Researcher: The surface this binder covers on Entamoeba profilin, an actin-binding protein, takes in a helix near the N-terminus, the start of a strand and neighbouring loops.

The target sequence is: MTWQEYVDVELIGSGYCKSAVIIGMDGTENAVSLHCHLEKNEIANLISLFGDSKKRQTGMKIKLKGTGCIIQYGGDRTITAMSEKEDEGFVIVKTKQVIIVATYGDYMKEEQCLLVVEKLADYLIQKGF

The starting minibinder, 63 residues long, is: QPFDAAEFERALARFLELQDRYAKGGPPALSPEEKQEHIRLNYYLNEFREDYDRWKAREEAAQ

Backbone model:
Amino acid sequence: MTWQEYVDVELIGSGYCKSAVIIGMDGTENAVSLHCHLEKNEIANLISLFGDSKKRQTGMKIKLKGTGCIIQYGGDRTITAMSEKEDEGFVIVKTKQVIIVATYGDYMKEEQCLLVVEKLADYLIQKGF
Amino acid sequence: QPFDAAEFERALARFLELQDRYAKGGPPALSPEEKQEHIRLNYYLNEFREDYDRWKAREEAAQ
Repeated sequence: MTWQEYVDVELIGSGYCKSAVIIGMDGTENAVSLHCHLEKNEIANLISLFGDSKKRQTGMKIKLKGTGCIIQYGGDRTITAMSEKEDEGFVIVKTKQVIIVATYGDYMKEEQCLLVVEKLADYLIQKGF
Repeated sequence: QPFDAAEFERALARFLELQDRYAKGGPPALSPEEKQEHIRLNYYLNEFREDYDRWKAREEAAQ
């Protein structure tokens, strides 16, 4: 299965992710859905957040998809955030080699989006990613 | 493709049906064709969501 197939089939195809991107730790977008492109500086910032727990505290601001967002939860491998307009939520999960970013909103709930993304992350970790 | 509120509402209803089946039965609950339909509907709804929200706001204001 290609990186793009993980995005399209496992994430978008679940019906719990509105958009998604899988980022390599080198800062490249390995795969991206419609409407989930991240800028290079946003990607670099995400990588740095996982390296420093002080940077991912609840209430801290990050920029995602060109939009200001507020961190809701910042764990060792999992960050969740909500756009300041509260119209799009973000689930961000790190594996050994990639960061999975998925969005949810409207007819999707954070809990369901998170389960789908963390299941994919567990699978990728087992595959050595 | 022009926005069509009736088409959007039919697409949303179908999407929610597939989403519910996926939640209850997991990936095997959807045929390969239904999985592709689910992906297509997801993108369609995302593309036209702003148009739909504007249309709904106009409908509510007219009542």

Modeller: Two binder helices meet that surface. Every structure and effect on binding here comes from computation, not measurement. Each candidate is compared with the parent sequence, the best design so far.

Researcher: What does Gln19Met do in the binder's first helix?

Modeller: It is predicted to diminish binding. Gln19 hydrogen-bonds to the backbone of target Gly15 and Tyr107, which methionine's side chain cannot do. That may explain the loss, though the new pose is uncertain.

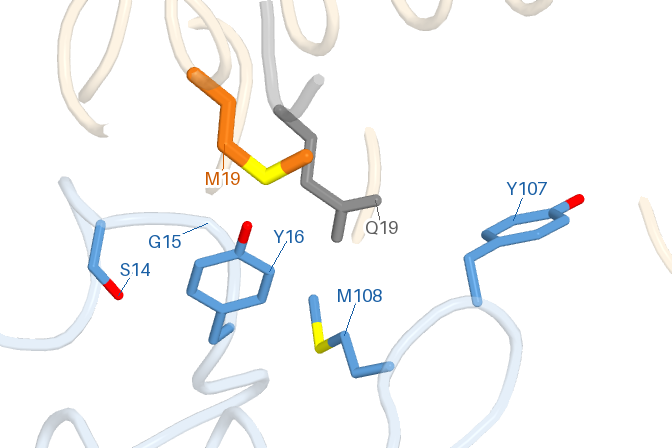
Gln19Met near target Gly15, Tyr16 and Tyr107, with the old side chain gray, the new one orange and target residues blue. Here and below, any dashes link polar atoms that lie close in one sampled model; the description keeps to bonds found in a majority of the models.

Researcher: And Leu12Met, on the same helix?

Modeller: Predicted binding is reduced. Leu12 rests against target Tyr107. Flexible methionine may fit that ring less well, but no reliable pose confirms this.

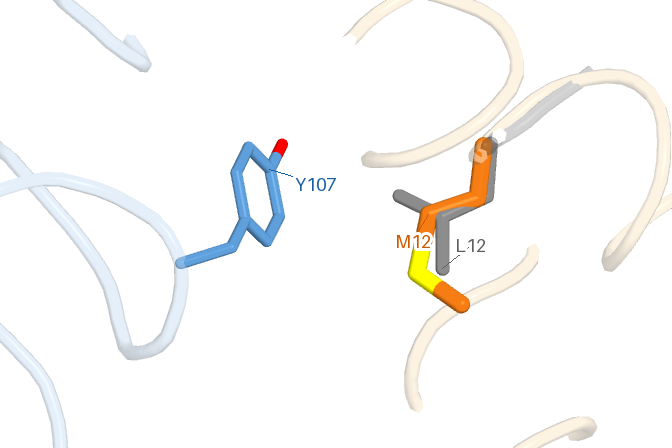
Leu12Met beside target Tyr107.

Researcher: What about Ile39Leu, Tyr43Thr and Asn46Tyr in the second helix?

Modeller: Together they reduce predicted binding. Ile39 and Tyr43 cover target Ile12, while Asn46 hydrogen-bonds to target Tyr107 and the Lys18 backbone. The new contacts are unresolved, and no single mutation can be blamed.

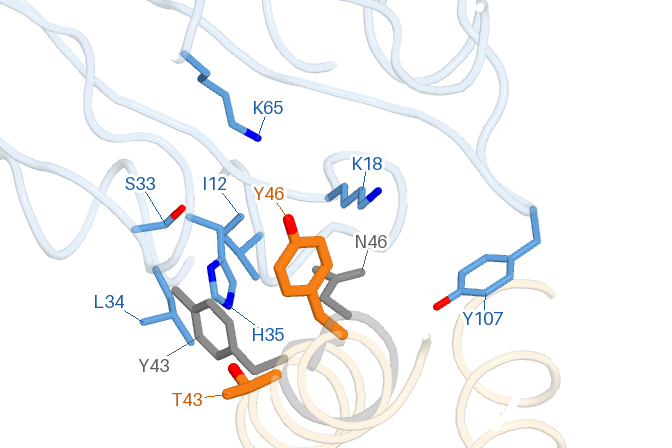
Asn46Tyr and Tyr43Thr near target Ile12, Lys18 and Leu34.

Researcher: How does Ala23Gly fare in the first helix?

Modeller: Predicted binding falls. Glycine removes the methyl group beside target Tyr16 and may loosen the helix, although this candidate cannot be placed confidently.

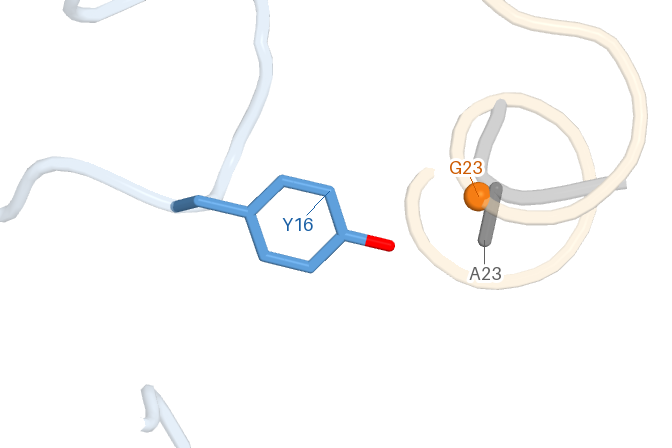
Ala23Gly beside target Tyr16.

Researcher: And Gln19Thr?

Modeller: It is expected to diminish binding. The pose is unclear, but threonine, though polar, is probably too short to reach glutamine's partners on the target backbone.

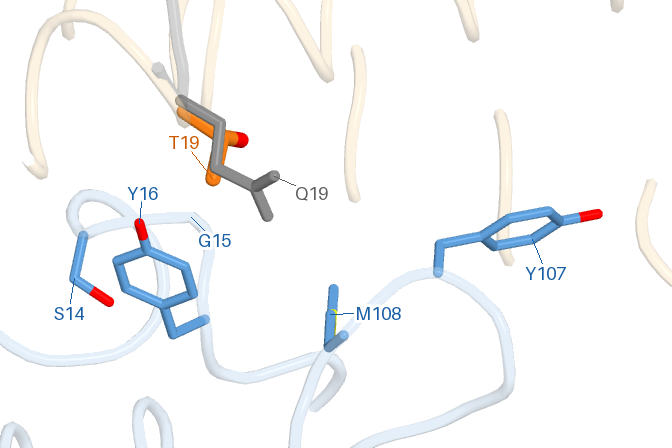
Gln19Thr near target Gly15, Tyr16 and Tyr107.

Researcher: What if Asn42Phe, Tyr43Trp and Asn46Phe come together?

Modeller: Predicted binding is greatly reduced. Asn42 hydrogen-bonds to the target backbone at Ile12 and Cys17, and Asn46 at Lys18. Phenylalanine cannot do so, and three larger side chains may crowd the site. No dependable pose emerges.

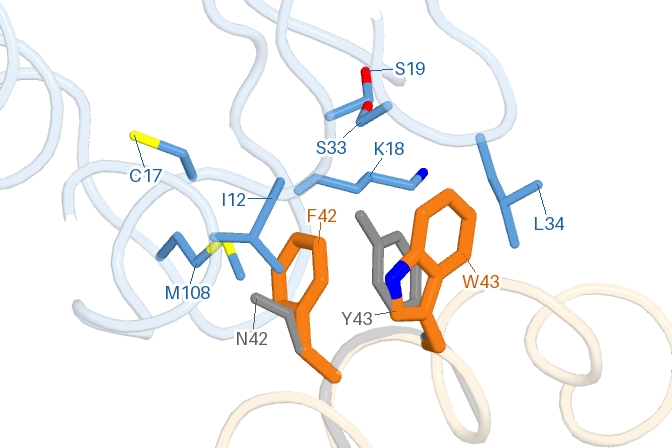
Asn42Phe and Tyr43Trp, overlaid on the earlier pose near target Ile12, Cys17 and Leu34.

Researcher: What does Arg49Lys do, further along the second helix?

Modeller: It is predicted to boost binding greatly. Lysine keeps the salt bridge to target Asp106 and also lies against target Tyr107, which binder Phe15 and Leu45 stop touching. Its slimmer tip may suit this loop better. The parent sequence now carries Lys49.

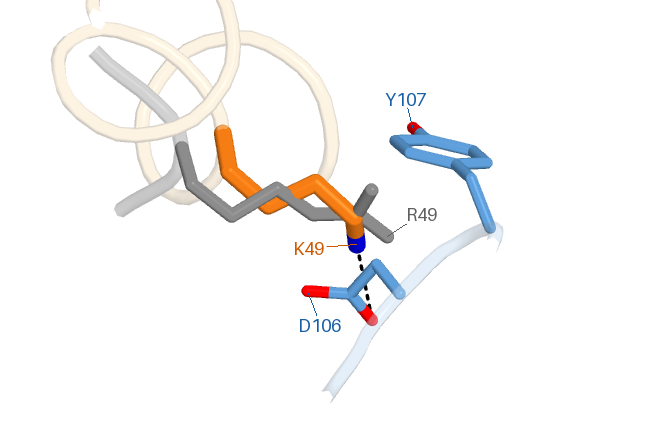
Arg49Lys beside target Asp106 and Tyr107.

Researcher: And Tyr22Val in the first helix?

Modeller: Predicted binding drops sharply. Tyrosine leans on target Ser14, which the shorter valine only grazes, and binder Ala23 loses target Tyr16. The reduced coverage is a plausible cause in this setting.

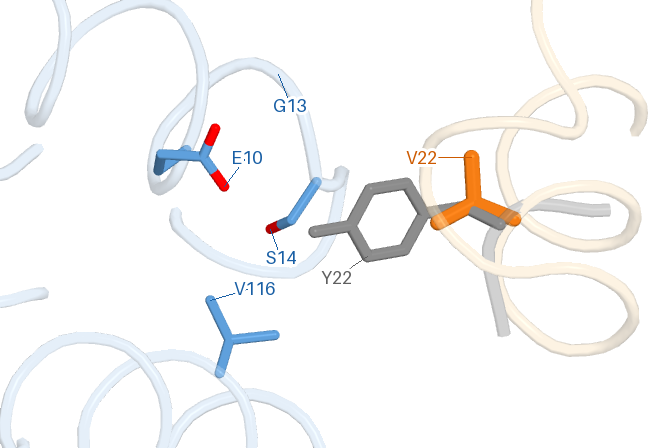
Tyr22Val near target Glu10, Gly13 and Ser14.

Researcher: How about Asn42Val, Tyr43Leu and Asn46Glu?

Modeller: They are predicted to diminish binding greatly. Both amides that bond to the target backbone disappear, along with the ring covering target Ile12 and Leu34. Any of these losses could matter, and the resulting arrangement is uncertain.

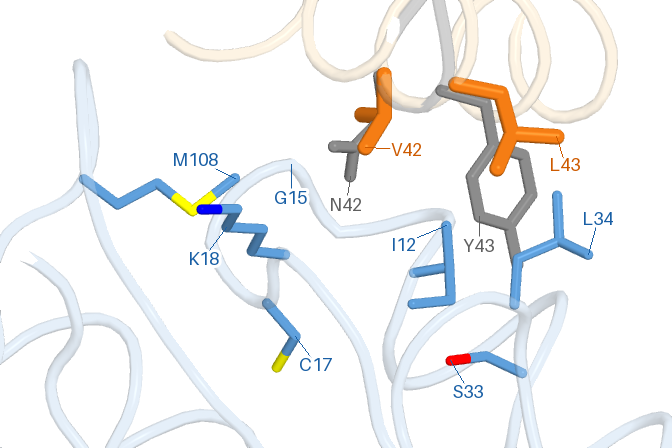
Asn42Val and Tyr43Leu, overlaid on the earlier pose near target Ile12, Cys17 and Leu34.

Researcher: And Leu12Met, Phe15Ser and Gln19Val?

Modeller: Predicted binding is much reduced. In the parent sequence, Leu12 touches target Tyr107, Phe15 touches target Gly15, and Gln19 bonds to the backbone of both. Packing and hydrogen bonding probably suffer together, but there is no trustworthy pose to inspect.

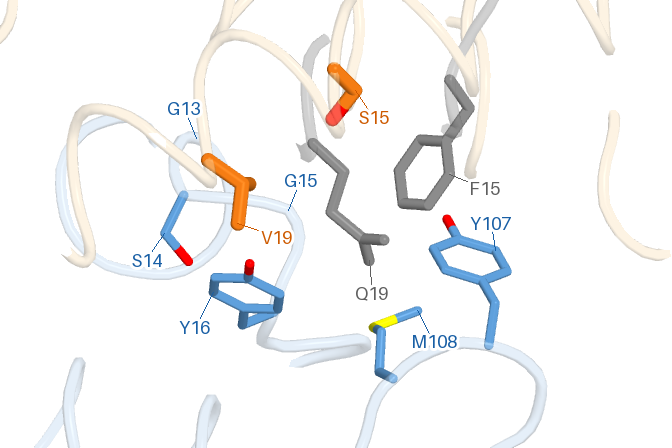
Gln19Val and Phe15Ser near target Gly15, Tyr16 and Tyr107.

Researcher: What happens with Tyr22Val, Ala23Gly and His38Gln?

Modeller: Predicted binding is improved, and all three enter the parent sequence. Val22 now meets target Tyr16, which Gly23 scarcely reaches. In the second helix, Gln38 trades histidine's hydrogen bond to the target Gly13 backbone for packing against Gly13 and Gly15. The backbone of binder Gln19 gains a bond to target Tyr16 and binder Lys35 reaches target Val9, while Asn46 loses its bond to target Lys18.

Tyr22Val and Ala23Gly each reduce predicted binding alone, so context evidently matters. No candidate isolates His38Gln, so the credit belongs to the combination.

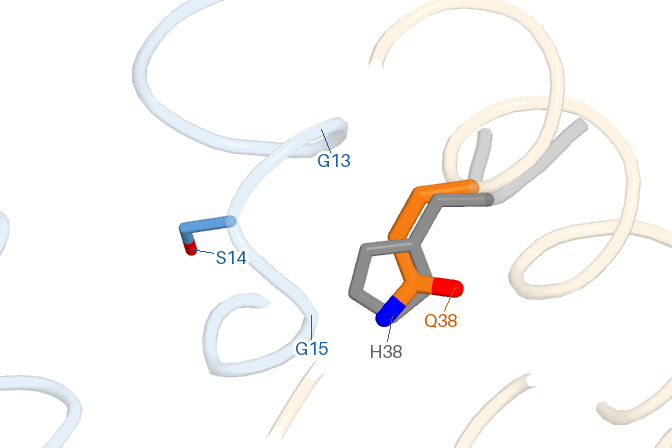
His38Gln near target Gly13, Ser14 and Gly15.

Researcher: What about Gln19Arg?

Modeller: Predicted binding falls steeply. Arginine can donate hydrogen bonds, but its length and charge may not fit where glutamine sits between target Gly15 and Tyr107. Its placement remains unsettled.

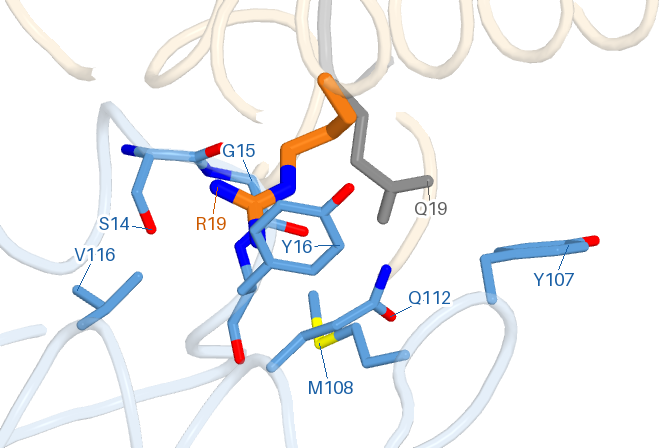
Gln19Arg, overlaid on the earlier pose near target Gly15, Tyr16 and Tyr107.

Researcher: And Pro27Leu, in the loop between the binder's helices?

Modeller: It is predicted to boost binding and joins the parent sequence. Proline has no steady partner, whereas leucine reaches Val9, Glu10 and Ser14 on the target helix. This added packing seems to outweigh binder Lys35 losing target Val9.

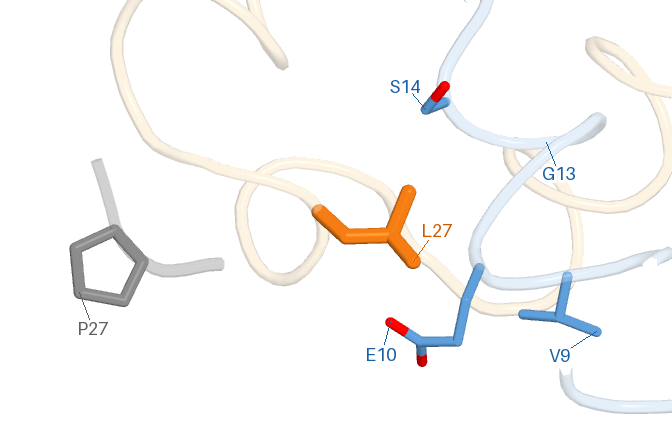
Pro27Leu near target Val9, Glu10 and Ser14, with the old binder overlaid on the new pose.

Researcher: How does Phe15Leu fare?

Modeller: Predicted binding is greatly reduced. Phenylalanine lies against target Gly15, while leucine merely brushes target Tyr107. Binder Asn42 also swaps its bonds to target Ile12 and Cys17 for one to Lys18, and Val22 leaves target Ser14. A flat ring over glycine may help seat the whole binder.

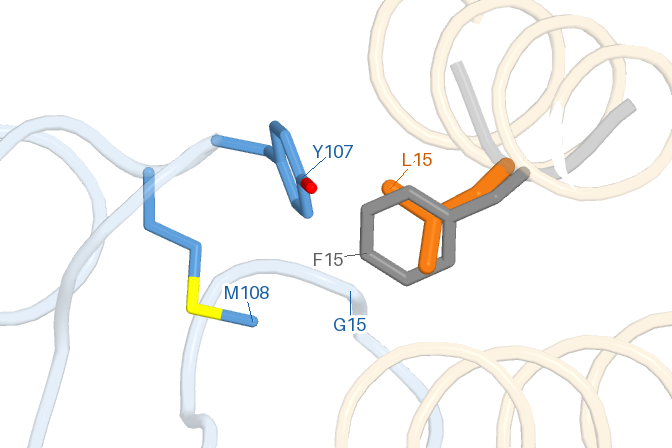
Phe15Leu near target Gly15, Tyr107 and Met108.

Researcher: What about Leu12Phe, Lys35Met and Lys49Ile?

Modeller: This candidate is predicted to diminish binding. Phe12 and Ile49 both still touch target Tyr107, and Met35 settles against target Val9 and Gly13, but the salt bridge to target Asp106 is gone. That is a plausible cost, though the three effects cannot be separated.

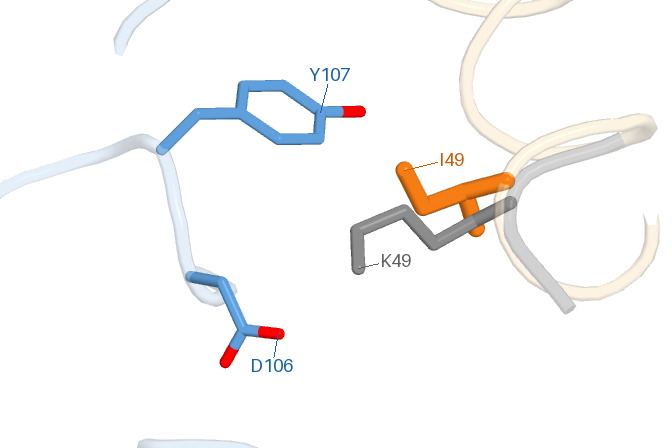
Lys49Ile beside target Asp106 and Tyr107.

Researcher: And Gln19Met, Leu30Val and Ile39Phe?

Modeller: Predicted binding is far lower. Met19 keeps its main-chain bond to target Tyr16 but lacks glutamine's bonds to target Gly15 and Tyr107. Phe39 loses target Gly13, and Val30 in the binder loop gives up a faint contact there. Binder Asn42 also loses both bonds to the target backbone, so the damage appears to span both helices.

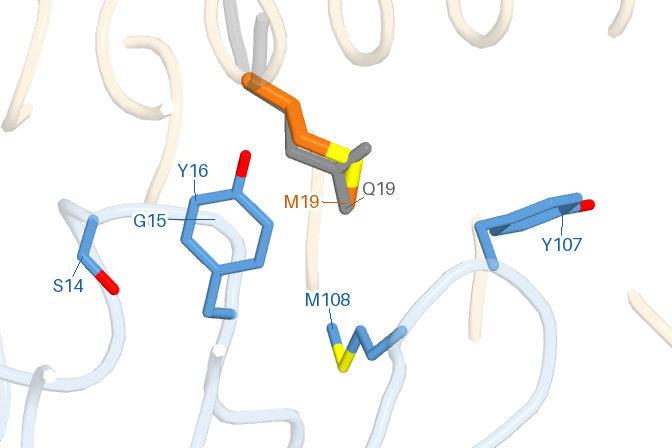
Gln19Met near target Gly15, Tyr16 and Tyr107.

Researcher: What does Gln19Ile do?

Modeller: It is expected to diminish binding greatly. Isoleucine touches target Gly15 and Tyr16 but makes none of glutamine's hydrogen bonds, and binder Val22 loses target Ser14. Packing alone seems insufficient here.

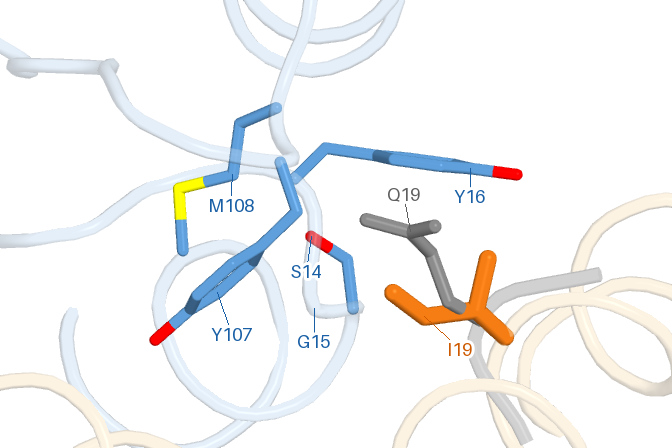
Gln19Ile near target Ser14, Gly15 and Tyr16.

Researcher: Which design ranks best overall?

Modeller: The one carrying Tyr22Val, Ala23Gly, Pro27Leu, His38Gln and Arg49Lys. Its predicted binding is greatly improved over the start, and its interface is modelled confidently.

Its sequence is: QPFDAAEFERALARFLELQDRVGKGGLPALSPEEKQEQIRLNYYLNEFKEDYDRWKAREEAAQ

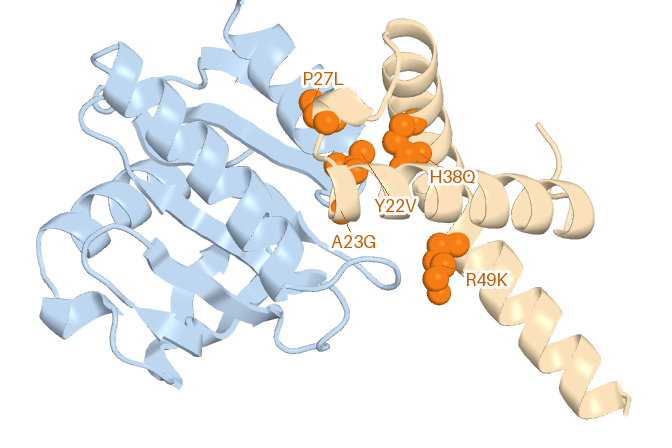
The final complex, with the target pale blue, the binder pale orange and side chains that differ from the start as orange spheres.

Researcher: So what does this target want from a binder?

Modeller: The predictions favor amides that reach its exposed backbone, above all Gln19 at target Gly15 and Tyr107. Asn42 bonds to target Ile12 and Cys17, and Asn46 again bonds to target Lys18 in the final model, though these two are only varied in groups.

Around them, the predictions favor Phe15's ring over target Gly15, Leu12 against target Tyr107, and Lys49's positive charge beside target Asp106. Hydrophobic Leu27, Ile39 and Tyr43 cover the target helix, while Val22, Gly23 and Gln38 are favored as a set. The changes to avoid are replacing Gln19, shrinking Phe15, trimming position 22 or 23 alone, and combinations that remove the asparagines or the salt bridge.